Biochemist: The target is the ATP synthase epsilon chain from Micrococcales: MAQLEVDLVDTDGTIWSGEARQVSAPASDGEIGILAGHTPVLSVLRHGEVRVIEAGGAVHRWSVEGGFLSVDGDQVTVVVDAAEAVAAGTSGR

The starting binder is this nanobody: EVQLVESGGGLVQAGGSLRLSCAASGFTYPTYLDGWYRQAPGKQRVVVAIIFDRGLIDYPDSVKGRFTISRDNAKNTVYLQMNSLKPEDTAVYYCAKVDYENGSPRLHWGQGTQVTVSS

Here is the predicted structure of the unmutated complex.
Amino acid sequence: MAQLEVDLVDTDGTIWSGEARQVSAPASDGEIGILAGHTPVLSVLRHGEVRVIEAGGAVHRWSVEGGFLSVDGDQVTVVVDAAEAVAAGTSGR
Amino acid sequence: EVQLVESGGGLVQAGGSLRLSCAASGFTYPTYLDGWYRQAPGKQRVVVAIIFDRGLIDYPDSVKGRFTISRDNAKNTVYLQMNSLKPEDTAVYYCAKVDYENGSPRLHWGQGTQVTVSS
């Protein structure tokens, strides 16, 4: 079963790490969505929301001030200056 | 001990150029990702260039076409060539590097170098 290996990090270390079926992030020219098998990507992130959907369906969301995302194979690395976890269901927009 | 040391900052007139360097030392784990950030007075630190060892590079639109990141692996040094500088580019510029300890990425920063662009 195809899955991503995700690391979300800042200068203090790992914010979140785990397996996921999807990651989305606020790239400079729009939201980027990553699934397993995605081609290599390197993208600058703007202020916005990073979301990680686990294989079991759990959704994790963070408000980030910027950073970058890299994808190589099924490894996704999201590097941010700061991230604030977002409570589930508080922002339906 | 991991160290990132930026150099090459200074005062330049609008339209001018500067080349920043970032010398890295003390990294014992694999590194693949490098970047340059900047922080203007009263503003958030933002990314202005990123490079992955496989040759992938990205820039935000505000500097695309004017800034060029490059890496010299033999010197363990990353460069930022800044052309057509504008007063809006005035900021402290930081290099950043990600290493992978046991497969876990960790972000490291330098101390910063000041770039001031006068009109």
């Amino acid at each position: 079963m195809a899955q991503l290996e995700v690391d979300l990090v800042d200068t203090d270390g790992t914010i979140w790490s785990g397996e996921a079926r999807q990651v989305s992030a606020p790239a400079s020219d729009g939201e980027i969505g990553i699934l397993a098998g995605h081609t290599p990507v390197l993208s600058v992130l703007r202020h916005g929301e990073v979301r990680v959907i686990e294989a079991g369906g759990a959704v994790h969301r963070w408000s980030v001030e910027g950073g970058f995302l890299s994808v190589d194979g099924d490894q996704v690395t999201v590097v941010v200056d700061a991230a604030e976890a977002v409570a589930a269901g508080t922002s339906g927009r | 001990e991991v160290q990132l040391v930026e150099s090459g900052g200074g005062l330049v007139q609008a339209g001018g150029s500067l080349r920043l360097s970032c010398a890295a030392s003390g990294f014992t784990y694999p590194t693949y990702l490098d970047g340059w950030y900047r922080q203007a007075p009263g503003k958030q630190r933002v990314v202005v260039a990123i490079i992955f060892d496989r040759g992938l590079i990205d820039y935000p639109d505000s500097v695309k076409g004017r800034f060029t990141i490059s890496r010299d692996n033999a010197k363990n040094t990353v460069y930022l060539q800044m052309n057509s500088l504008k007063p809006e580019d005035t900021a402290v510029y930081y290099c950043a590097k990600v290493d992978y300890e046991n497969g876990s990425p960790r972000l490291h920063w330098g101390q910063g170098t000041q770039v001031t662009v006068s009109s």

Structural biologist: All structures and binding outcomes here are computed predictions, and none has been measured.

Biochemist: With L107S, numbering sequentially along the nanobody, is binding tightened or loosened?

Structural biologist: Greatly loosened, by the look of the prediction. Leu107 in CDR3 rests against the target's Thr11 and Val79, and the serine variant has no reliable placement. A small polar side chain probably leaves that patch uncovered.

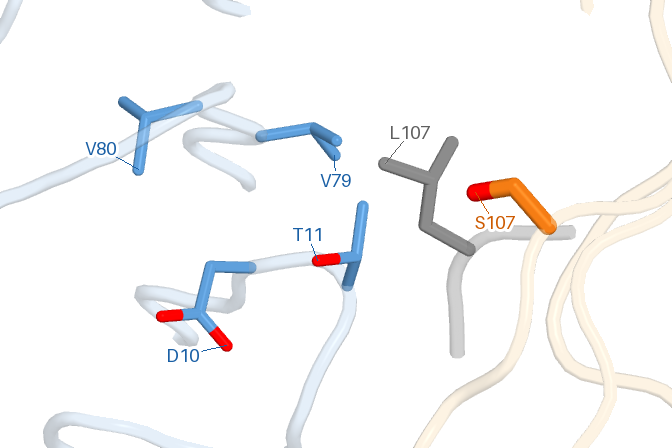
L107S beside target Asp10, Thr11, Val79 and Val80, with the old side chain gray, the new one orange and target residues blue. In every panel, a dashed line is a polar contact in that particular model; a bond that most other predictions lack is treated as absent in the text.

Biochemist: So if I introduce Y59F, does binding go down?

Structural biologist: No, predicted binding holds steady. Either ring at this CDR2 position only grazes the target's Val44, so the hydroxyl seems dispensable. Binder Leu33 loses contact with target Ser70. The starting design remains the incumbent, our best so far.

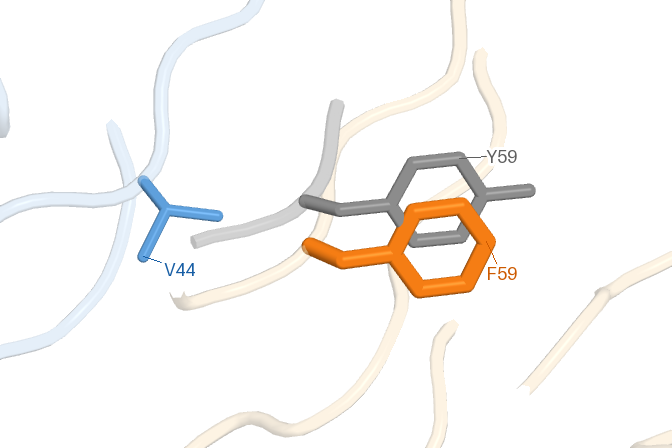
Y59F with target Val44.

Biochemist: Does L107Y hurt binding?

Structural biologist: Yes, it is predicted to hurt badly. Leucine's packing against target Thr11 and Val79 gives way to an uncertain binding arrangement. Since serine also fails, I infer that this spot suits a medium-sized hydrophobic side chain.

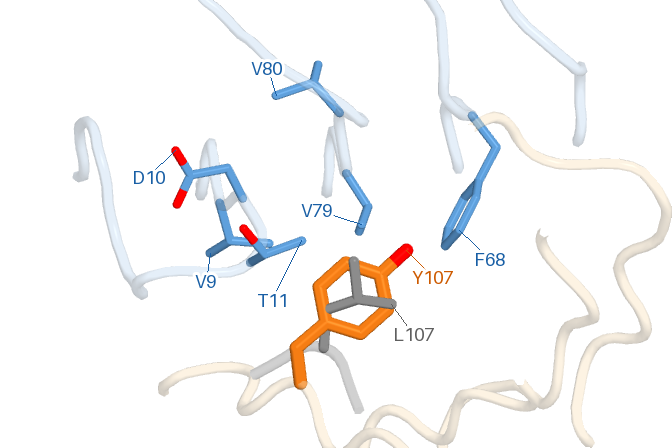
L107Y among target Val9, Asp10, Thr11, Phe68, Val79 and Val80.

Biochemist: Does the Y100D variant weaken or strengthen the association?

Structural biologist: It weakens the modelled association sharply. Tyr100 in CDR3 hydrogen-bonds to the target's Thr77, while the variant cannot be placed with confidence. Aspartate may be too short to reach, and its charge could be costly here.

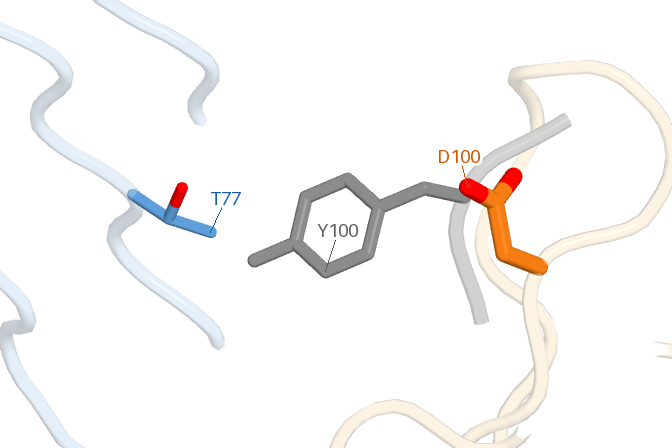
Y100D with target Thr77.

Biochemist: How would you classify Y59I for affinity: enhancing, neutral or detrimental?

Structural biologist: Strongly detrimental, as computed. No dependable complex emerges, which Tyr59's faint contact with target Val44 doesn't explain. Since phenylalanine is tolerated, an aromatic ring may support the nanobody's own structure.

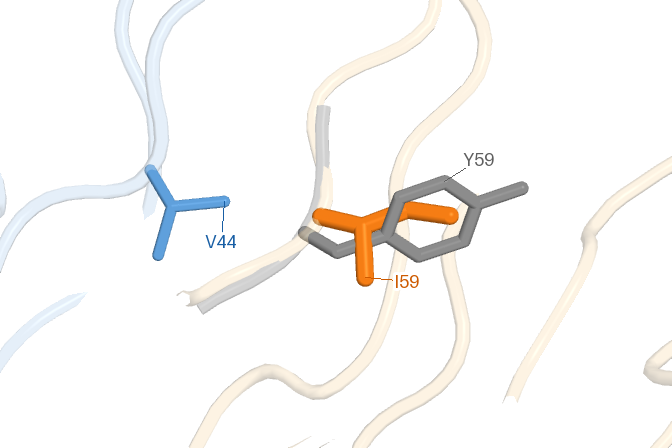
Y59I laid onto the earlier design's pose, near target Val44.

Biochemist: With S104K, is binding tightened or loosened?

Structural biologist: Tightened, going by the prediction. Ser104 in CDR3 has no consistent partner, whereas lysine hydrogen-bonds to the target's Ser17, probably thanks to its longer reach. This variant becomes the incumbent.

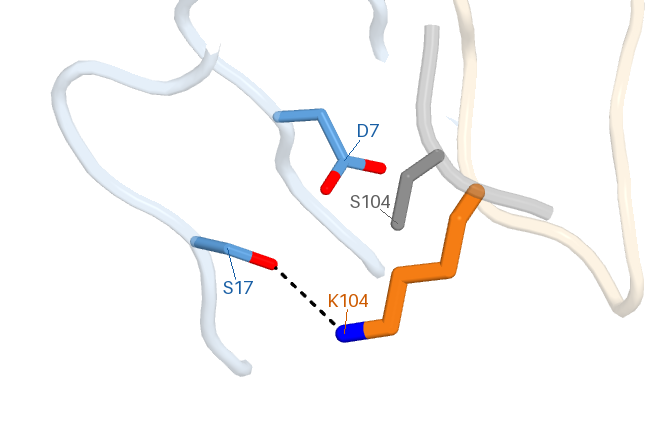
S104K with target Asp7 and Ser17.

Biochemist: If I now introduce Y59Q, does binding go down?

Structural biologist: Yes, predicted binding drops steeply. Tyrosine merely brushes target Val44, yet with glutamine the nanobody has no convincing placement. That again suggests a structural role for the ring.

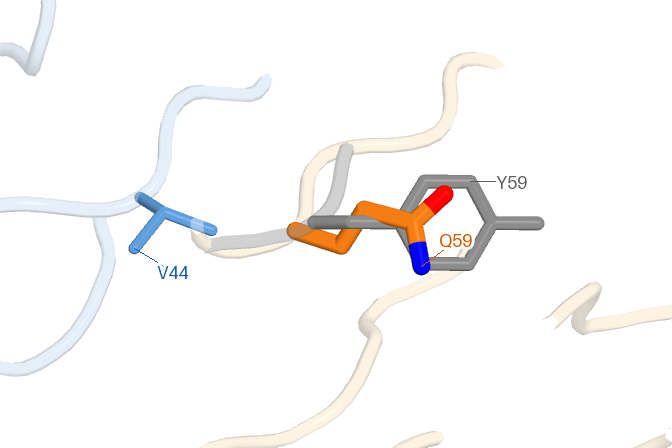
Y59Q superimposed on the earlier design's pose, near target Val44.

Biochemist: Does Y100N hurt binding?

Structural biologist: Yes, severely, in the model. Tyrosine bonds to target Thr77, but the variant's contacts are too uncertain to read. Asparagine is neutral, so charge alone is unlikely to explain the aspartate result.

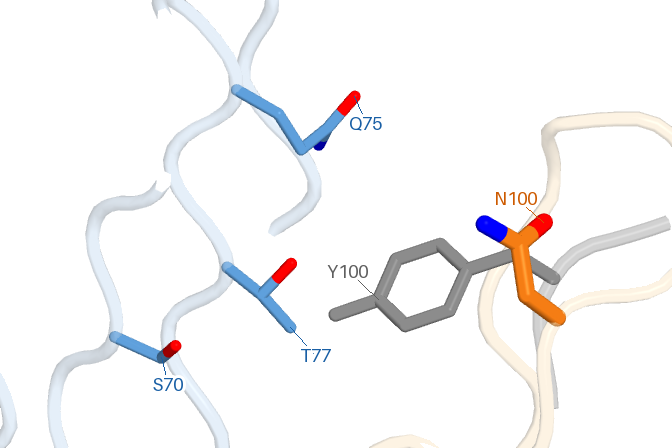
Y100N with target Ser70, Gln75 and Thr77.

Biochemist: Does L56Y weaken or strengthen the association?

Structural biologist: It is expected to weaken it greatly. Leu56 in CDR2 fits against the target's Pro40, Val41 and Leu42, and tyrosine yields no trustworthy complex. Its larger, rigid ring may not fit that hydrophobic stretch.

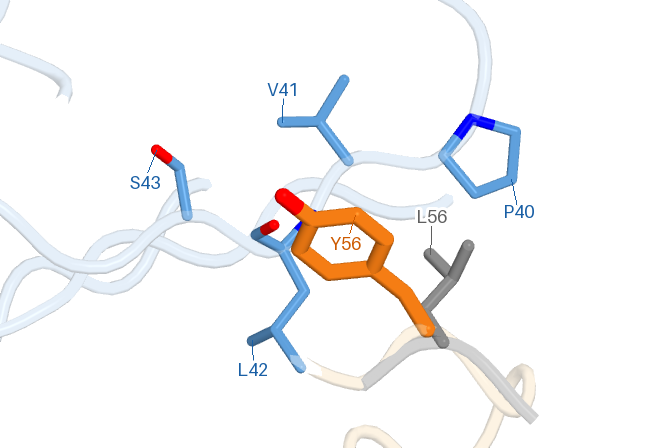
L56Y laid onto the earlier design's pose, beside target Pro40, Val41, Leu42 and Ser43.

Biochemist: Is Y100L enhancing, neutral or detrimental for affinity?

Structural biologist: Highly detrimental to predicted affinity. Leucine's side chain cannot make the hydrogen bond to target Thr77, and the binding arrangement becomes uncertain. Hydrophobicity alone apparently cannot replace tyrosine in this incumbent.

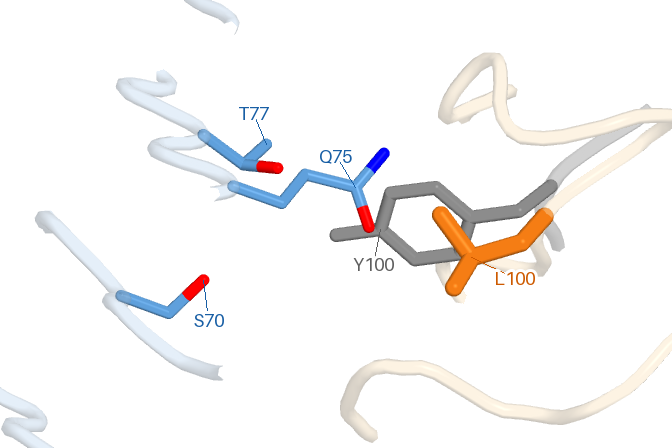
Y100L superimposed on the earlier design's pose, with target Ser70, Gln75 and Thr77.

Biochemist: With K104L, is binding tightened or loosened?

Structural biologist: Much loosened, the prediction suggests. Leucine cannot keep lysine's bond to target Ser17, and no clear placement emerges. The original serine manages without that bond, so a hydrophobic group may itself be unwelcome here.

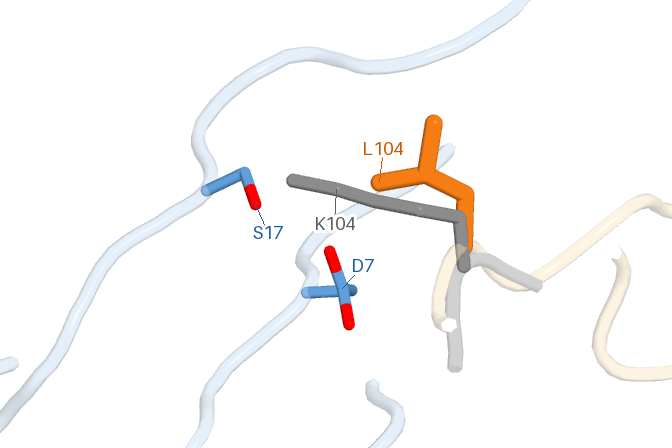
K104L laid onto the earlier design's pose, near target Asp7 and Ser17.

Biochemist: So if I introduce F52S, does binding go down?

Structural biologist: No, predicted binding goes up. Phe52 in CDR2 lies against the target's Leu42 and Asp72, while serine just skims Leu42. Binder Tyr100 gains a hydrogen bond to target Gln75, although binder Asp53 comes near the like-charged Asp72. Perhaps removing a bulky ring beside that acid lets the loops settle better. The mutation joins S104K in the incumbent.

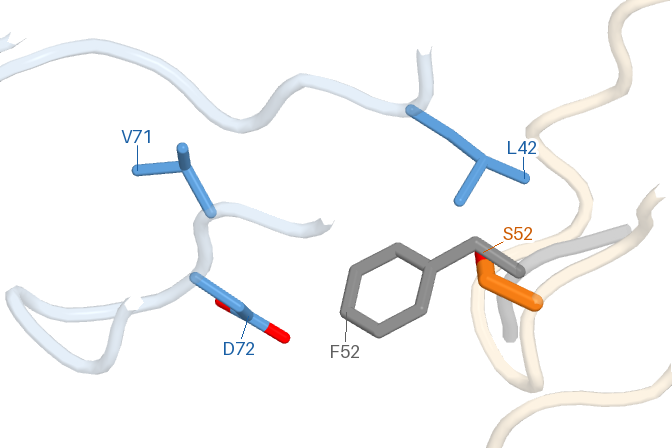
F52S with target Leu42, Val71 and Asp72.

Biochemist: Does Y100I hurt binding?

Structural biologist: No, computed binding is essentially unchanged. Tyr100 now touches and hydrogen-bonds to target Gln75, while isoleucine makes no lasting contact, so the contacts don't explain the tolerance. F52S may have eased the reliance on tyrosine, but isoleucine is untested alongside Phe52. The incumbent keeps Tyr100.

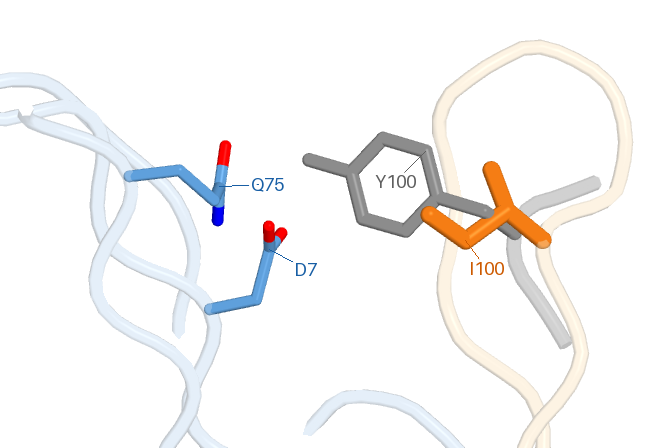
Y100I with target Asp7 and Gln75.

Biochemist: Does D58R weaken or strengthen the association?

Structural biologist: It weakens the predicted association considerably. Asp58 in CDR2 sits against the target's Ser43 and Val44 and hydrogen-bonds to the Val44 backbone. Arginine instead contacts target Leu42 and bonds to its backbone, while binder Leu56 loses target Pro40. The longer side chain probably disturbs the fit along this strand.

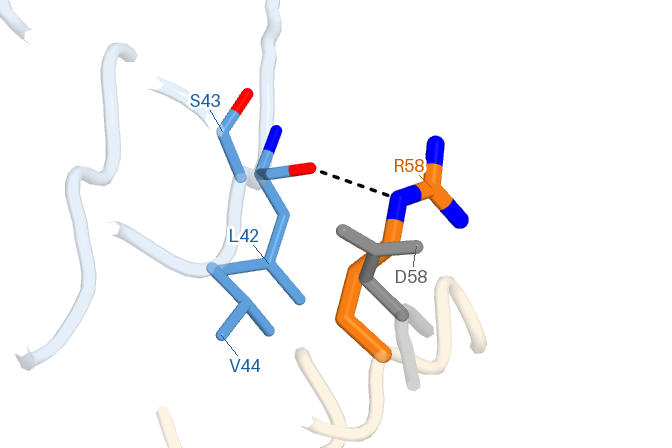
D58R with target Leu42, Ser43 and Val44.

Biochemist: Classify L33I for affinity: enhancing, neutral or detrimental?

Structural biologist: Enhancing, as modelled. Leu33 in CDR1 touches the target's Phe68 and Ser70, and isoleucine keeps only Phe68. Binder Tyr100 loses its bond to target Gln75, but binder Asp53 is no longer close to target Asp72. Relief of that repulsion may outweigh the lost contacts. The incumbent takes on this mutation too.

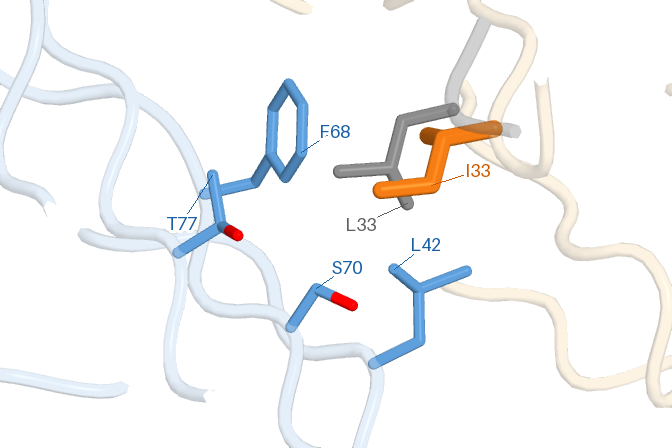
L33I among target Leu42, Phe68, Ser70 and Thr77.

Biochemist: With D58I, is binding tightened or loosened?

Structural biologist: Greatly loosened, according to the prediction. Isoleucine touches target Leu42 and Val44 but cannot make aspartate's bond to the Val44 backbone. Binder Ile50 loses target Ser43 and Val44, and binder Asp53 again approaches target Asp72. A new hydrogen bond from binder Tyr32 to target Ser70 apparently doesn't compensate.

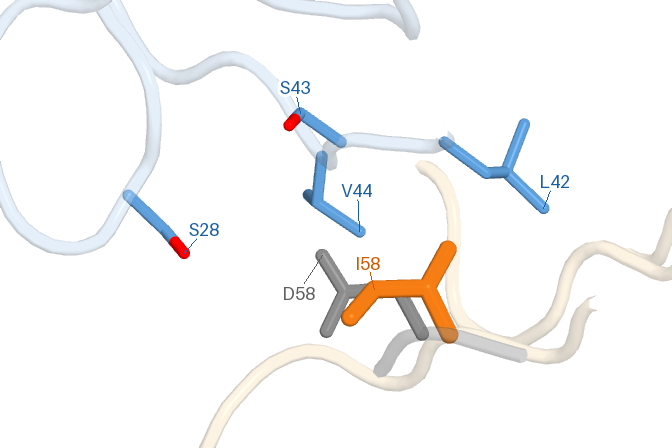
D58I with target Ser28, Leu42, Ser43 and Val44.

Biochemist: If I introduce D58R with Ile33 now in place, does binding go down?

Structural biologist: Yes, computed binding drops sharply in this trial too. Arginine touches target Leu42 and Val44, but again trades the Val44 backbone bond for one to Leu42, and binder Ile50 loses target Ser43. Aspartate accepts hydrogen bonds whereas arginine donates them, so this site probably needs a short acceptor.

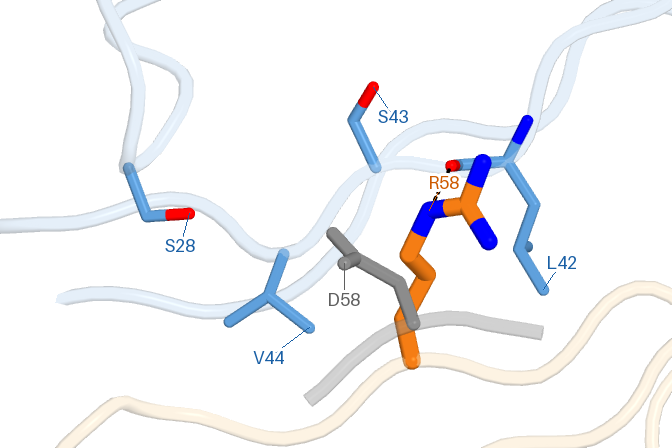
D58R with target Ser28, Leu42, Ser43 and Val44.

Biochemist: Does I50Y hurt binding?

Structural biologist: Yes, the predicted loss is large. Ile50 in CDR2 spans the target's Leu42, Ser43, Val44 and Phe68, while tyrosine retains only Leu42 and Phe68. A compact, branched side chain seems to match this surface better than a long, flat one.

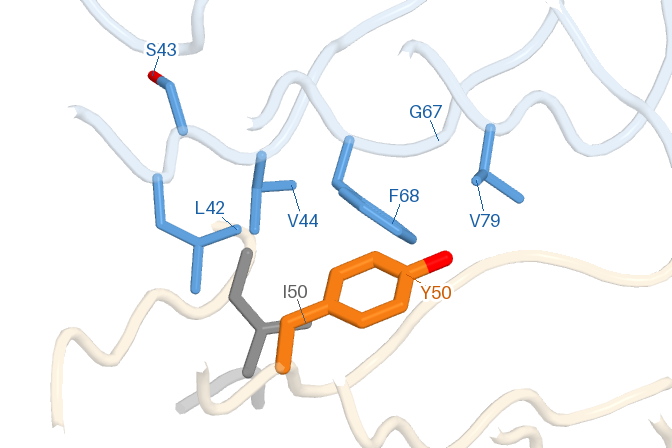
I50Y among target Leu42, Ser43, Val44, Gly67, Phe68 and Val79.

Biochemist: Which design is best overall?

Structural biologist: The L33I/F52S/S104K variant, which has a confidently modelled interface and far better predicted binding than the start: EVQLVESGGGLVQAGGSLRLSCAASGFTYPTYIDGWYRQAPGKQRVVVAIISDRGLIDYPDSVKGRFTISRDNAKNTVYLQMNSLKPEDTAVYYCAKVDYENGKPRLHWGQGTQVTVSS

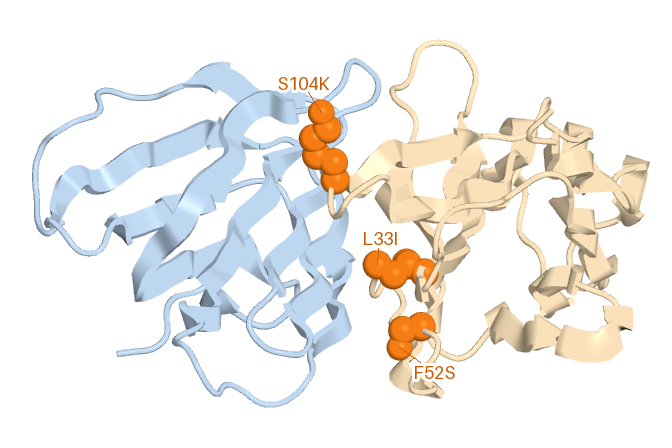
The whole final complex, with the target pale blue, the binder pale orange and the L33I/F52S/S104K side chains as orange spheres.

Biochemist: What does this target want from a binder?

Structural biologist: The predictions favor compact hydrophobic side chains against its strands. The binder's Ile33 and Ile50 meet target Phe68, Ile50 and Leu56 cover the target's Pro40 to Val44, and Leu107 rests on target Val79. Around them, binder Val47 and Pro60 touch target Val44, Pro105 meets target Asp7 and Thr77, and Trp109 meets target Thr11, though no trial varies these four.

Among polar residues, they favor Asp58 for its bond to the target's Val44 backbone, a small serine at binder position 52, and lysine at 104, although its bond to target Ser17 is not evident in the final complex. Binder Arg54, also unvaried, forms a salt bridge with target Asp72. Tyr100, bonded to target Thr77, is the safest choice at its position, with isoleucine tolerated in a design carrying Ser52.

On the binder, the predictions argue against tyrosine at 50, 56 or 107, serine at 107, leucine at 104, replacing Asp58 with arginine or isoleucine, and losing the aromatic ring at 59. They also disfavor aspartate, asparagine and leucine at 100, at least alongside Phe52.